Student: I'm studying a nanobody modelled against a bacterial SCP2 domain-containing protein, and I want to learn what makes it a better or worse binder.
Target sequence: MADTNTYFSTNLPQRFASDASFQSAVQNVYQFEIEGAGTWHIVPGEGVQEGAHSDPECVVSADKETFDAILDDSSLVMMKFMEGKIAASNMGLAMGLTNFLD
Starting nanobody: QVQLAESGGGLVQAGGSLRLSCAASGRTSSLLLMGWFRQAPGKERDFVAGITVSSGSTYYADSVKGRFTITRDNYKNTLYLQMDSLKPEDTAVYYCKGLRPPEDTGPQVAVWGQGTLVTVSS

Backbone model:
Amino acid sequence: MADTNTYFSTNLPQRFASDASFQSAVQNVYQFEIEGAGTWHIVPGEGVQEGAHSDPECVVSADKETFDAILDDSSLVMMKFMEGKIAASNMGLAMGLTNFLD
Amino acid sequence: QVQLAESGGGLVQAGGSLRLSCAASGRTSSLLLMGWFRQAPGKERDFVAGITVSSGSTYYADSVKGRFTITRDNYKNTLYLQMDSLKPEDTAVYYCKGLRPPEDTGPQVAVWGQGTLVTVSS
Repeated sequence: MADTNTYFSTNLPQRFASDASFQSAVQNVYQFEIEGAGTWHIVPGEGVQEGAHSDPECVVSADKETFDAILDDSSLVMMKFMEGKIAASNMGLAMGLTNFLD
Repeated sequence: QVQLAESGGGLVQAGGSLRLSCAASGRTSSLLLMGWFRQAPGKERDFVAGITVSSGSTYYADSVKGRFTITRDNYKNTLYLQMDSLKPEDTAVYYCKGLRPPEDTGPQVAVWGQGTLVTVSS
């Protein structure tokens, strides 16, 4: 069972450290504002950091329940957007979220 | 601005079929995702099926998989829902929904049609 806090504190940083193709795929500053869990941001070449970034290119918003669900099954991302349970400030960049979640 | 108009609802017997249409007008090239929702009396509005406009990838609620098919005609800017093997529990008002980018900064914007009633009699 997936957990948003563990994902950002452990899994995602480990993936940045060990997966060069994933590092290359991340080309924009993403910020994740997850109600009930926290705020994190991702900077290309630097990885995952806690807190808000001063100039994020894509801000993704969801509650913890929704984000945990899409971590368990990334195919749910489109349905969660359609239901209004996840939102993004840049939908073009947000369409690449499944790359982060797999 | 984008406007959505549903049509094709009606009364049908269980086991029957209906095809719903959702005509999109206005700045339709801005639509990113489209889909169908339904609301039975006294219930919340539930997701039925969705399609990504650019890729054509489709998603279905478990309750309709294998019975309903979502398609989109890019040329006519029309979304379709083919509903086969209809059951009384499919009775609901069906809504077309689209997501578009905001006019300014902010999250994506939902656009809804006014709905079309489907009644499935036993």
How does the starting design sit?

Tutor: It sits over a greasy, methionine-rich patch. Number each chain straight along its sequence. On the target, the patch runs along helix residues Met78, Met79, Phe81, Met82 and Glu83, through the loop from Ile86 to Ser89, and on to the helix carrying Met91, Gly92 and Met95. The nanobody covers it with Leu32 and Leu33 from CDR1, Tyr59 from CDR2, framework Phe37 and Phe47, and Lys97, Leu99 and Gln108 from CDR3. Most of these are oily contacts, but the side chains of Lys97 and Gln108 also hydrogen-bond to the target's backbone, Lys97 at Met82 and Gln108 at Ile86 and Ala88. Bear in mind that the structures and the binding outcomes we discuss are all computed; none has been measured at the bench.

Student: Take isoleucine in place of Lys97 together with alanine in place of Gln108. Lys97 packs against target Met82 and bonds to its backbone; Gln108 lies against Phe81, Ala87 and Met91 and bonds to the backbone of Ile86 and Ala88. Would this pair be a step backward for this binder?

Tutor: Yes, predicted binding worsens, so the template stays as it is. The model gives no reliable placement for the new side chains. A fair inference is that neither isoleucine nor alanine has a polar side chain to replace the lost hydrogen bonds. The mutations came together, so we can't say which costs more.

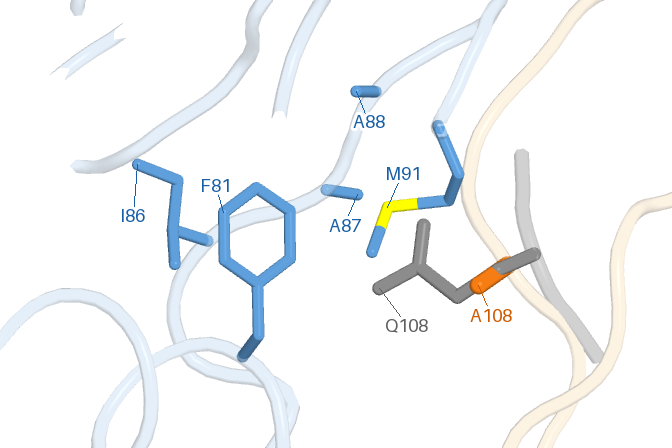
Alanine in place of the binder's Gln108, laid onto the earlier design's pose near target Phe81, Ile86, Ala87, Ala88 and Met91, with the old side chain gray, the new one orange and target residues blue. The close-ups each come from a single predicted structure, whose polar contacts are dashed; the description keeps to bonds found in a majority of the models.

Student: Now isoleucine in place of Leu31 and glutamine in place of Met34, both in CDR1. Leu31 has no lasting contact with the target, and Met34 only grazes Met82. Tell me whether this pair leaves the binder binding the target better or worse than the running best.

Tutor: Better, and by a large predicted margin. Ile31 and Gln34 both go into the new template. Their own contacts hardly change: Ile31 still has no steady one, and Gln34 still only brushes Met82. The gains appear next door, where the binder's Leu33 and Leu99 now both reach target Met91. Perhaps the changes let those neighbours settle better, but the contacts don't show how, or which mutation matters.

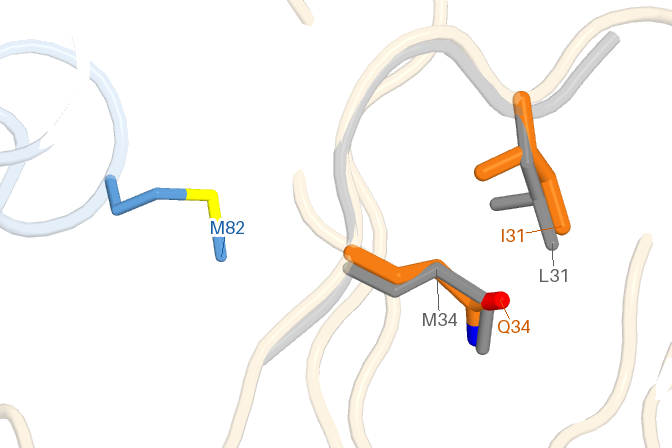
Glutamine in place of Met34 and isoleucine in place of Leu31 on the binder, near target Met82.

Student: In this template Leu33 packs against target Met78, Met82 and Met91. Does isoleucine in place of Leu33 favour binding or disfavour it?

Tutor: It strongly disfavours it, according to the prediction, and the template keeps Leu33. Ile33 touches Met78, Met79 and Met82 but gives up Met91. Leu99 loses Met91 too, and Gln108 loses its hydrogen bonds to the backbone of Ile86 and Ala88. Leucine and isoleucine are about equally oily, so the likely culprit is side-chain shape: the branch sits closer to the backbone in isoleucine.

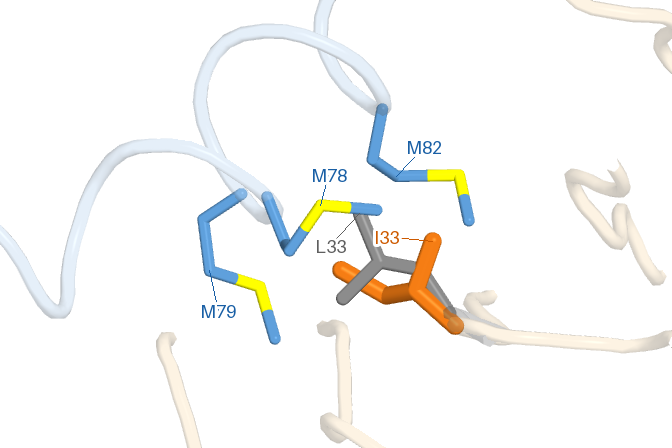
Isoleucine in place of the binder's Leu33, with the old binder laid onto the new pose, near target Met78, Met79 and Met82.

Student: What about valine in place of Leu32 with phenylalanine in place of Gln34? Leu32 rests on target Met91, and Gln34 lightly touches Met82. Would you keep this variant or drop it?

Tutor: Drop it; predicted binding suffers badly. No trustworthy pose emerges, so the new contacts can't be read. Valine is shorter than leucine and may fill less of the space by Met91, while phenylalanine swaps a polar side chain for a bulky oily one. Either could hurt, and this pair doesn't separate them.

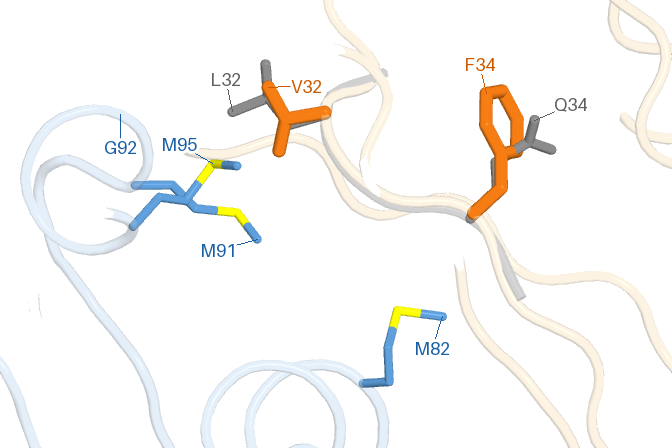
Valine in place of Leu32 and phenylalanine in place of Gln34 on the binder, laid onto the earlier design's pose near target Met82, Met91, Gly92 and Met95.

Student: Next, valine in place of Thr52 and glutamic acid in place of Gln108. Thr52 lightly touches target Met78 and Met95; Gln108 packs on Phe81 and Met91 and bonds to the backbone of Ile86 and Ala88. Is this variant a weaker or stronger partner for the target?

Tutor: Weaker, by the prediction, and the template is unchanged. Glu108 keeps no steady contact with the target, and Val52 only skims Met78. Leu33 also comes away from Met91, and Leu99 from Phe81 and Met91. A negative charge is probably a poor match for this oily surface, though Val52 may share the blame.

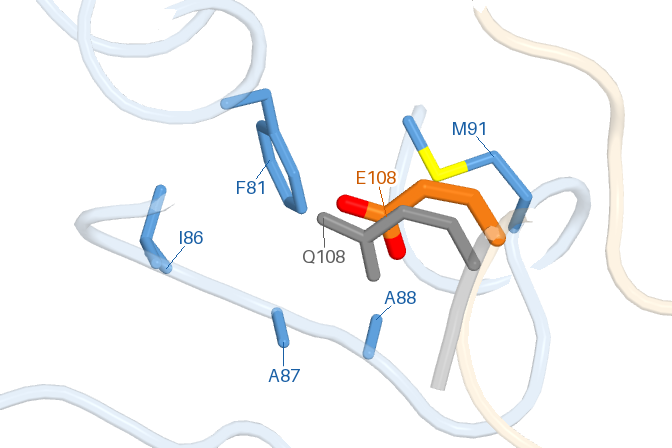
Glutamic acid in place of the binder's Gln108, near target Phe81, Ile86, Ala87, Ala88 and Met91.

Student: Consider tyrosine in place of Leu33 plus serine in place of Gly106. Leu33 packs on target Met78, Met82 and Met91, and Gly106 grazes Ala88 and Ser89. Is this pair likely to be harmful to binding?

Tutor: Yes, it is predicted to be very harmful. The model isn't sure where the new side chains go. Tyrosine is larger than leucine and carries a polar hydroxyl, so it may fit poorly among the methionines. Serine also adds bulk where glycine had none, so the blame can't be assigned.

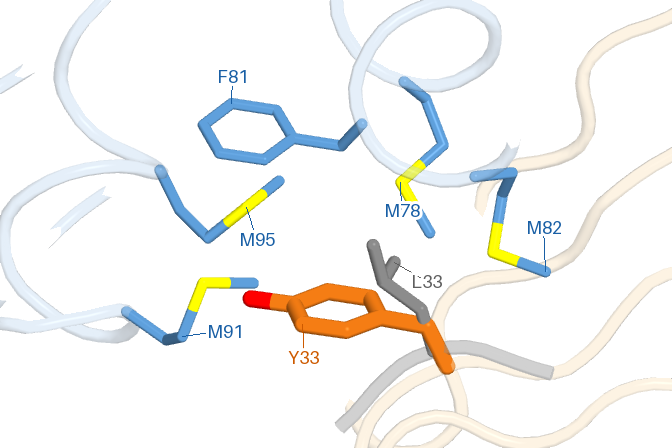
Tyrosine in place of the binder's Leu33, near target Met78, Phe81, Met82, Met91 and Met95.

Student: In CDR2, Tyr59 packs on target Met78. Would proline in place of Tyr59 be a step backward for this binder?

Tutor: Yes, a large one in the prediction. Pro59 still rests on Met78, yet Phe47 loses target Glu83 and Leu99 loses Met91. Proline is smaller, has no aromatic ring and stiffens the backbone, so it plausibly disturbs the neighbours even while keeping its own contact. Tyr59 stays in the template.

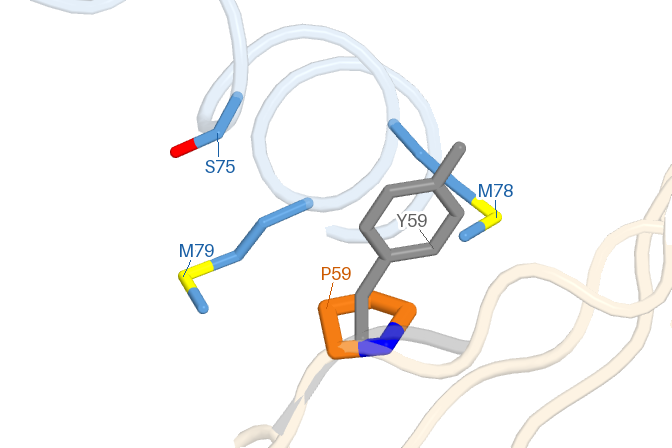
Proline in place of the binder's Tyr59, near target Ser75, Met78 and Met79.

Student: Let me combine threonine in place of Leu33 with isoleucine in place of Tyr59. Leu33 packs on target Met78, Met82 and Met91; Tyr59 packs on Met78. Tell me whether this leaves the binder binding the target better or worse than the running best.

Tutor: Much worse, as predicted. The whole binder shifts. Thr33 now meets Met79 and Met82, and Ile59 meets Met79 and Glu83, while Leu99 loses Met91 and Gln108 loses Phe81 and its bond to the backbone of Ile86. Threonine is smaller and more polar than leucine, and isoleucine lacks tyrosine's ring, so both may loosen the fit. The pair leaves their shares unknown.

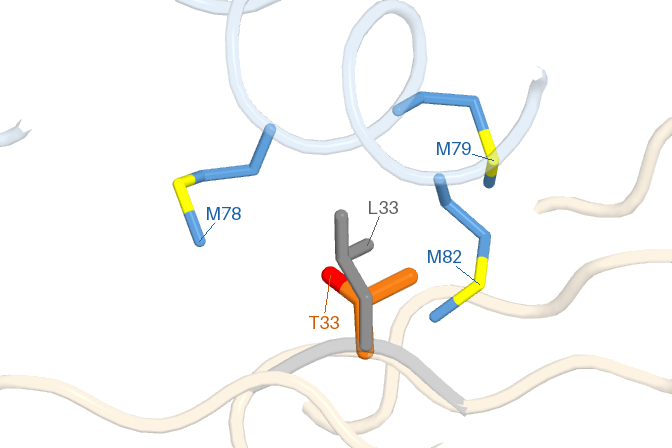
Threonine in place of the binder's Leu33, with the old binder laid onto the new pose, near target Met78, Met79 and Met82.

Student: How about tryptophan in place of Leu33 and leucine in place of Lys97? Leu33 packs on target Met78, Met82 and Met91, while Lys97 packs on Met82 and bonds to its backbone. Does this pair favour binding or disfavour it?

Tutor: It is predicted to disfavour it strongly. No dependable pose comes out, so I can't describe new contacts. Tryptophan is far bulkier than leucine, and Leu97 can't make lysine's hydrogen bond; either or both may be responsible. The template keeps Leu33 and Lys97.

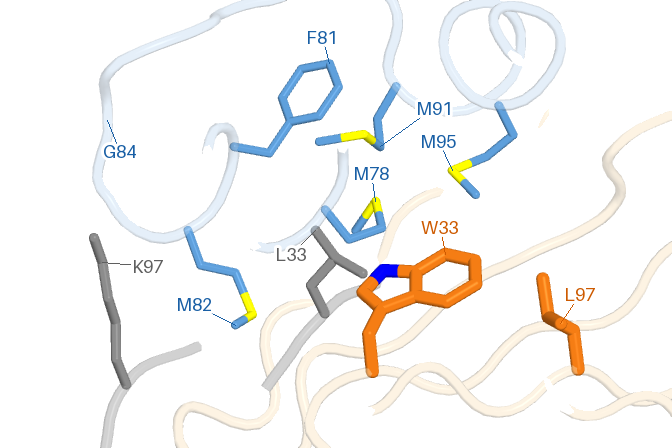
Tryptophan in place of Leu33 and leucine in place of Lys97 on the binder, near target Met78, Phe81, Met82, Gly84, Met91 and Met95.

Student: Then phenylalanine in place of Leu32 with alanine in place of Thr52. Leu32 packs on target Met91, and Thr52 lightly touches Met78 and Met95. Would you keep this variant or drop it?

Tutor: Drop it; predicted binding suffers. Phe32 turns to Met78 instead of Met91, and Ala52 holds nothing steadily. Leu33 loses Met91, and Leu99 loses Phe81 and Met91. The larger, flat ring at position 32 may not fit where leucine did, but the smaller Ala52 could contribute as well.

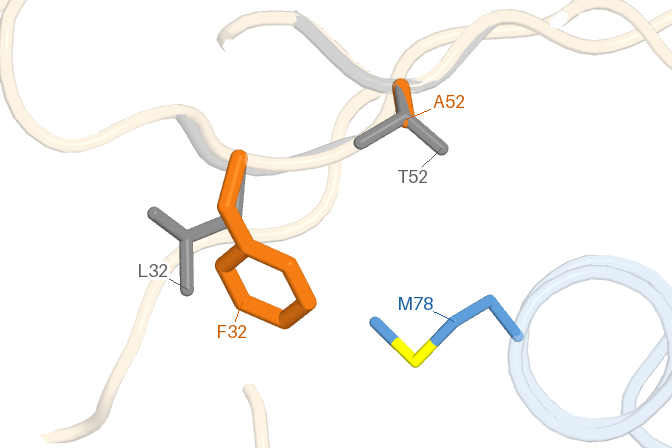
Phenylalanine in place of Leu32 and alanine in place of Thr52 on the binder, with the old binder laid onto the new pose, near target Met78.

Student: Lys97 packs on target Met82 and bonds to its backbone. With methionine in place of Lys97 and nothing else altered, is the variant a weaker or stronger partner for the target?

Tutor: Much weaker, it appears from the prediction, and the template holds. The pose is too uncertain to read. Methionine is long and flexible like lysine, but it has no charge and can't donate a hydrogen bond. The likely inference is that lysine's polar end matters here, not just its reach.

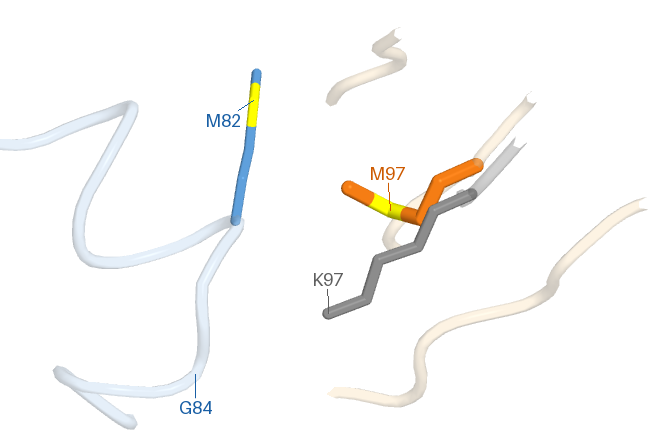
Methionine in place of the binder's Lys97, near target Met82 and Gly84.

Student: Leu99 packs on target Phe81, Met82 and Met91. Is tyrosine in place of Leu99 likely to be harmful to binding?

Tutor: Yes, very harmful in the prediction. Again the model commits to no clear arrangement. Tyrosine is bulkier than leucine and brings a polar hydroxyl into oily surroundings, which may explain the loss. Leu99 stays.

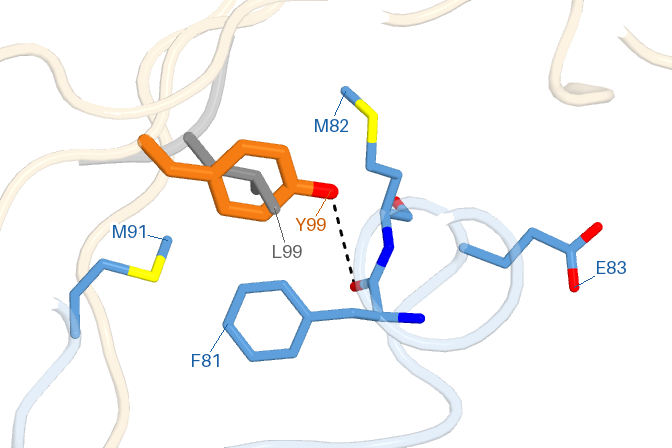
Tyrosine in place of the binder's Leu99, near target Phe81, Met82, Glu83 and Met91.

Student: Back to Lys97, which packs on target Met82 and bonds to its backbone. Would proline in place of Lys97 be a step backward for this binder?

Tutor: Yes, predicted binding worsens. Pro97 still packs on Met82, but the hydrogen bond is gone and the binder shifts. Phe37 picks up Met78 and Met79; Phe47 picks up Met78 but loses Met79, Met82 and Glu83. Proline's side chain can't form lysine's hydrogen bond, and that probably counts for more than the oily contact it keeps.

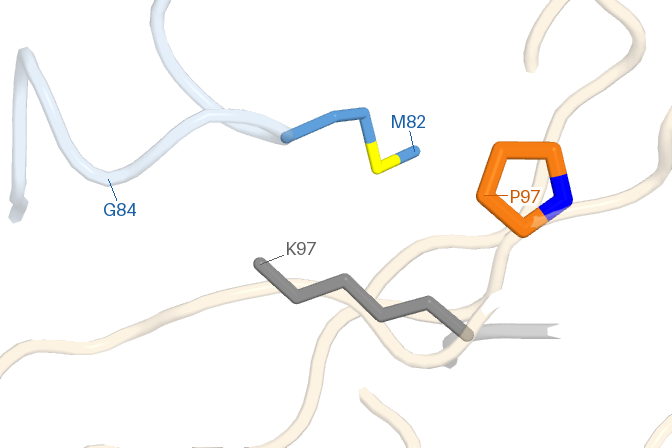
Proline in place of the binder's Lys97, near target Met82 and Gly84.

Student: Gly35 only grazes target Met82. Tell me whether arginine in place of Gly35 leaves the binder binding the target better or worse than the running best.

Tutor: Much worse, by the prediction. No firm pose results. Arginine puts a long, charged side chain where glycine had none, so crowding is the likely problem. The template keeps Gly35.

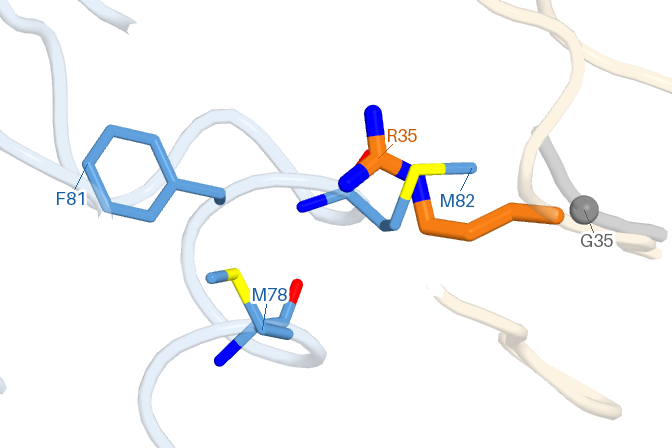
Arginine in place of the binder's Gly35, laid onto the earlier design's pose near target Met78, Phe81 and Met82.

Student: Suppose we put tryptophan in place of Leu32 and isoleucine in place of Lys97. Leu32 packs on target Met91; Lys97 packs on Met82 and bonds to its backbone. Does that favour binding or disfavour it?

Tutor: It strongly disfavours it, in the prediction. Trp32 still packs on Met91 and Ile97 on Met82, but the lysine's hydrogen bond disappears. Nearby, Phe47 loses Glu83, Leu99 loses Met91 and Gln108 loses Phe81. Losing that bond is a plausible cause, with the bulk of Trp32 a possible second one.

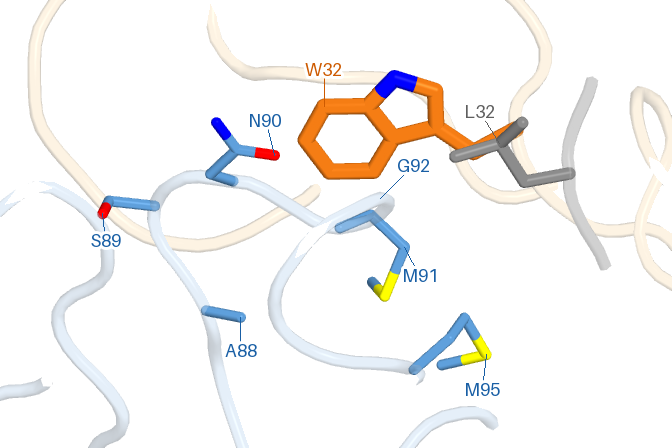
Tryptophan in place of the binder's Leu32, near target Ala88, Ser89, Asn90, Met91, Gly92 and Met95.

Student: Now phenylalanine in place of Tyr59 and serine in place of Asp104. Tyr59 packs on target Met78, and Asp104 has no steady contact. Would you keep this variant or drop it?

Tutor: Keep it; predicted binding improves. Phe59 and Ser104 join the template. Phe59 packs on Met78, Met79 and Met82, whereas Ser104 still touches nothing steadily. Phenylalanine keeps the ring but sheds the polar hydroxyl, which suits a methionine surface. Removing Asp104's negative charge might also help, so the credit remains shared.

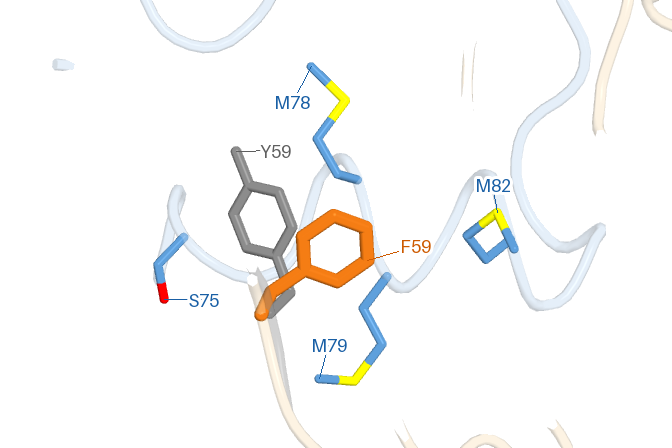
Phenylalanine in place of the binder's Tyr59, near target Ser75, Met78, Met79 and Met82.

Student: Pro102, in CDR3, makes no steady contact with the target. Is the variant with serine in place of Pro102 a weaker or stronger partner for the target?

Tutor: Stronger, it appears from the prediction, so Ser102 is carried forward. Ser102 makes no steady contact either, but Leu33 now also packs on target Phe81. Serine is less rigid than proline, so the loop may settle differently, though the contacts don't establish that.

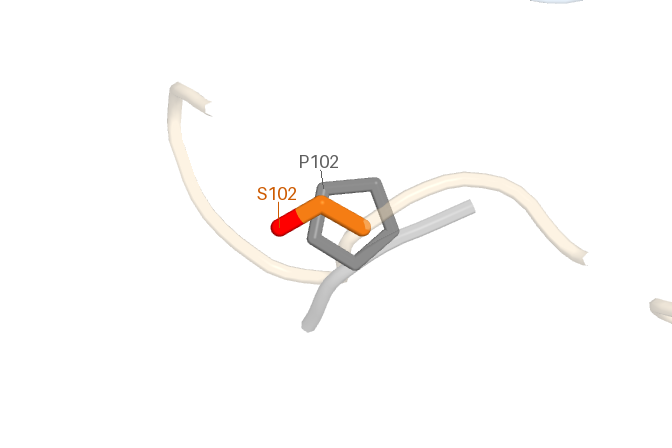
Serine in place of the binder's Pro102, with no target residue close enough to be drawn.

Student: So which design comes out on top?

Tutor: The last template, which carries Ile31, Gln34, Phe59, Ser102 and Ser104. It is predicted to bind far better than the starting design, and its modelled interface is a confident one.
Final nanobody: QVQLAESGGGLVQAGGSLRLSCAASGRTSSILLQGWFRQAPGKERDFVAGITVSSGSTFYADSVKGRFTITRDNYKNTLYLQMDSLKPEDTAVYYCKGLRPSESTGPQVAVWGQGTLVTVSS

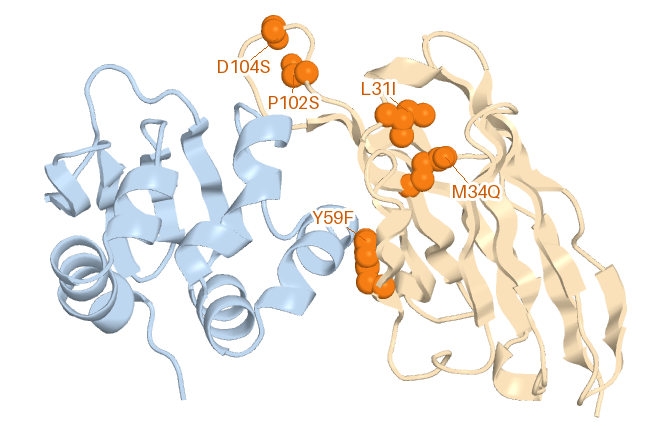
The whole final complex, with the target pale blue, the binder pale orange and the side chains that differ from the start shown as orange spheres.

Student: What does this target want from a binder, then?

Tutor: The predictions favour an oily surface with a few well-placed polar groups. Leucine looks best at position 33, facing target Met78, Phe81, Met82, Met91 and Met95: isoleucine alone fares far worse, and so do the pairs containing tyrosine, threonine or tryptophan. Leucine is also favoured at 99, where tyrosine is the only alternative tried. At 32, leucine beats valine, phenylalanine and tryptophan, though each came with a second mutation.

At 59, an aromatic ring seems to suit Met78 and its neighbours, with phenylalanine promising but not proven alone, since Ser104 came with it. Avoid proline there.

Keep lysine at 97, because every replacement loses ground, including methionine and proline on their own. Keep glutamine at 108 for its hydrogen bonds to the backbone of Ile86 and Ala88; alanine and glutamic acid both do worse, though only in pairs. Leave Gly35 small. Phe37 and Phe47 pack on the target as well, but no replacement was tried at either.

Lastly, look beyond direct contacts. Ser102 helps in the prediction without touching the target, and so does the pair of Ile31 and Gln34 with barely any contact of its own. Thr52 remains an open question, because both of its replacements came alongside other changes.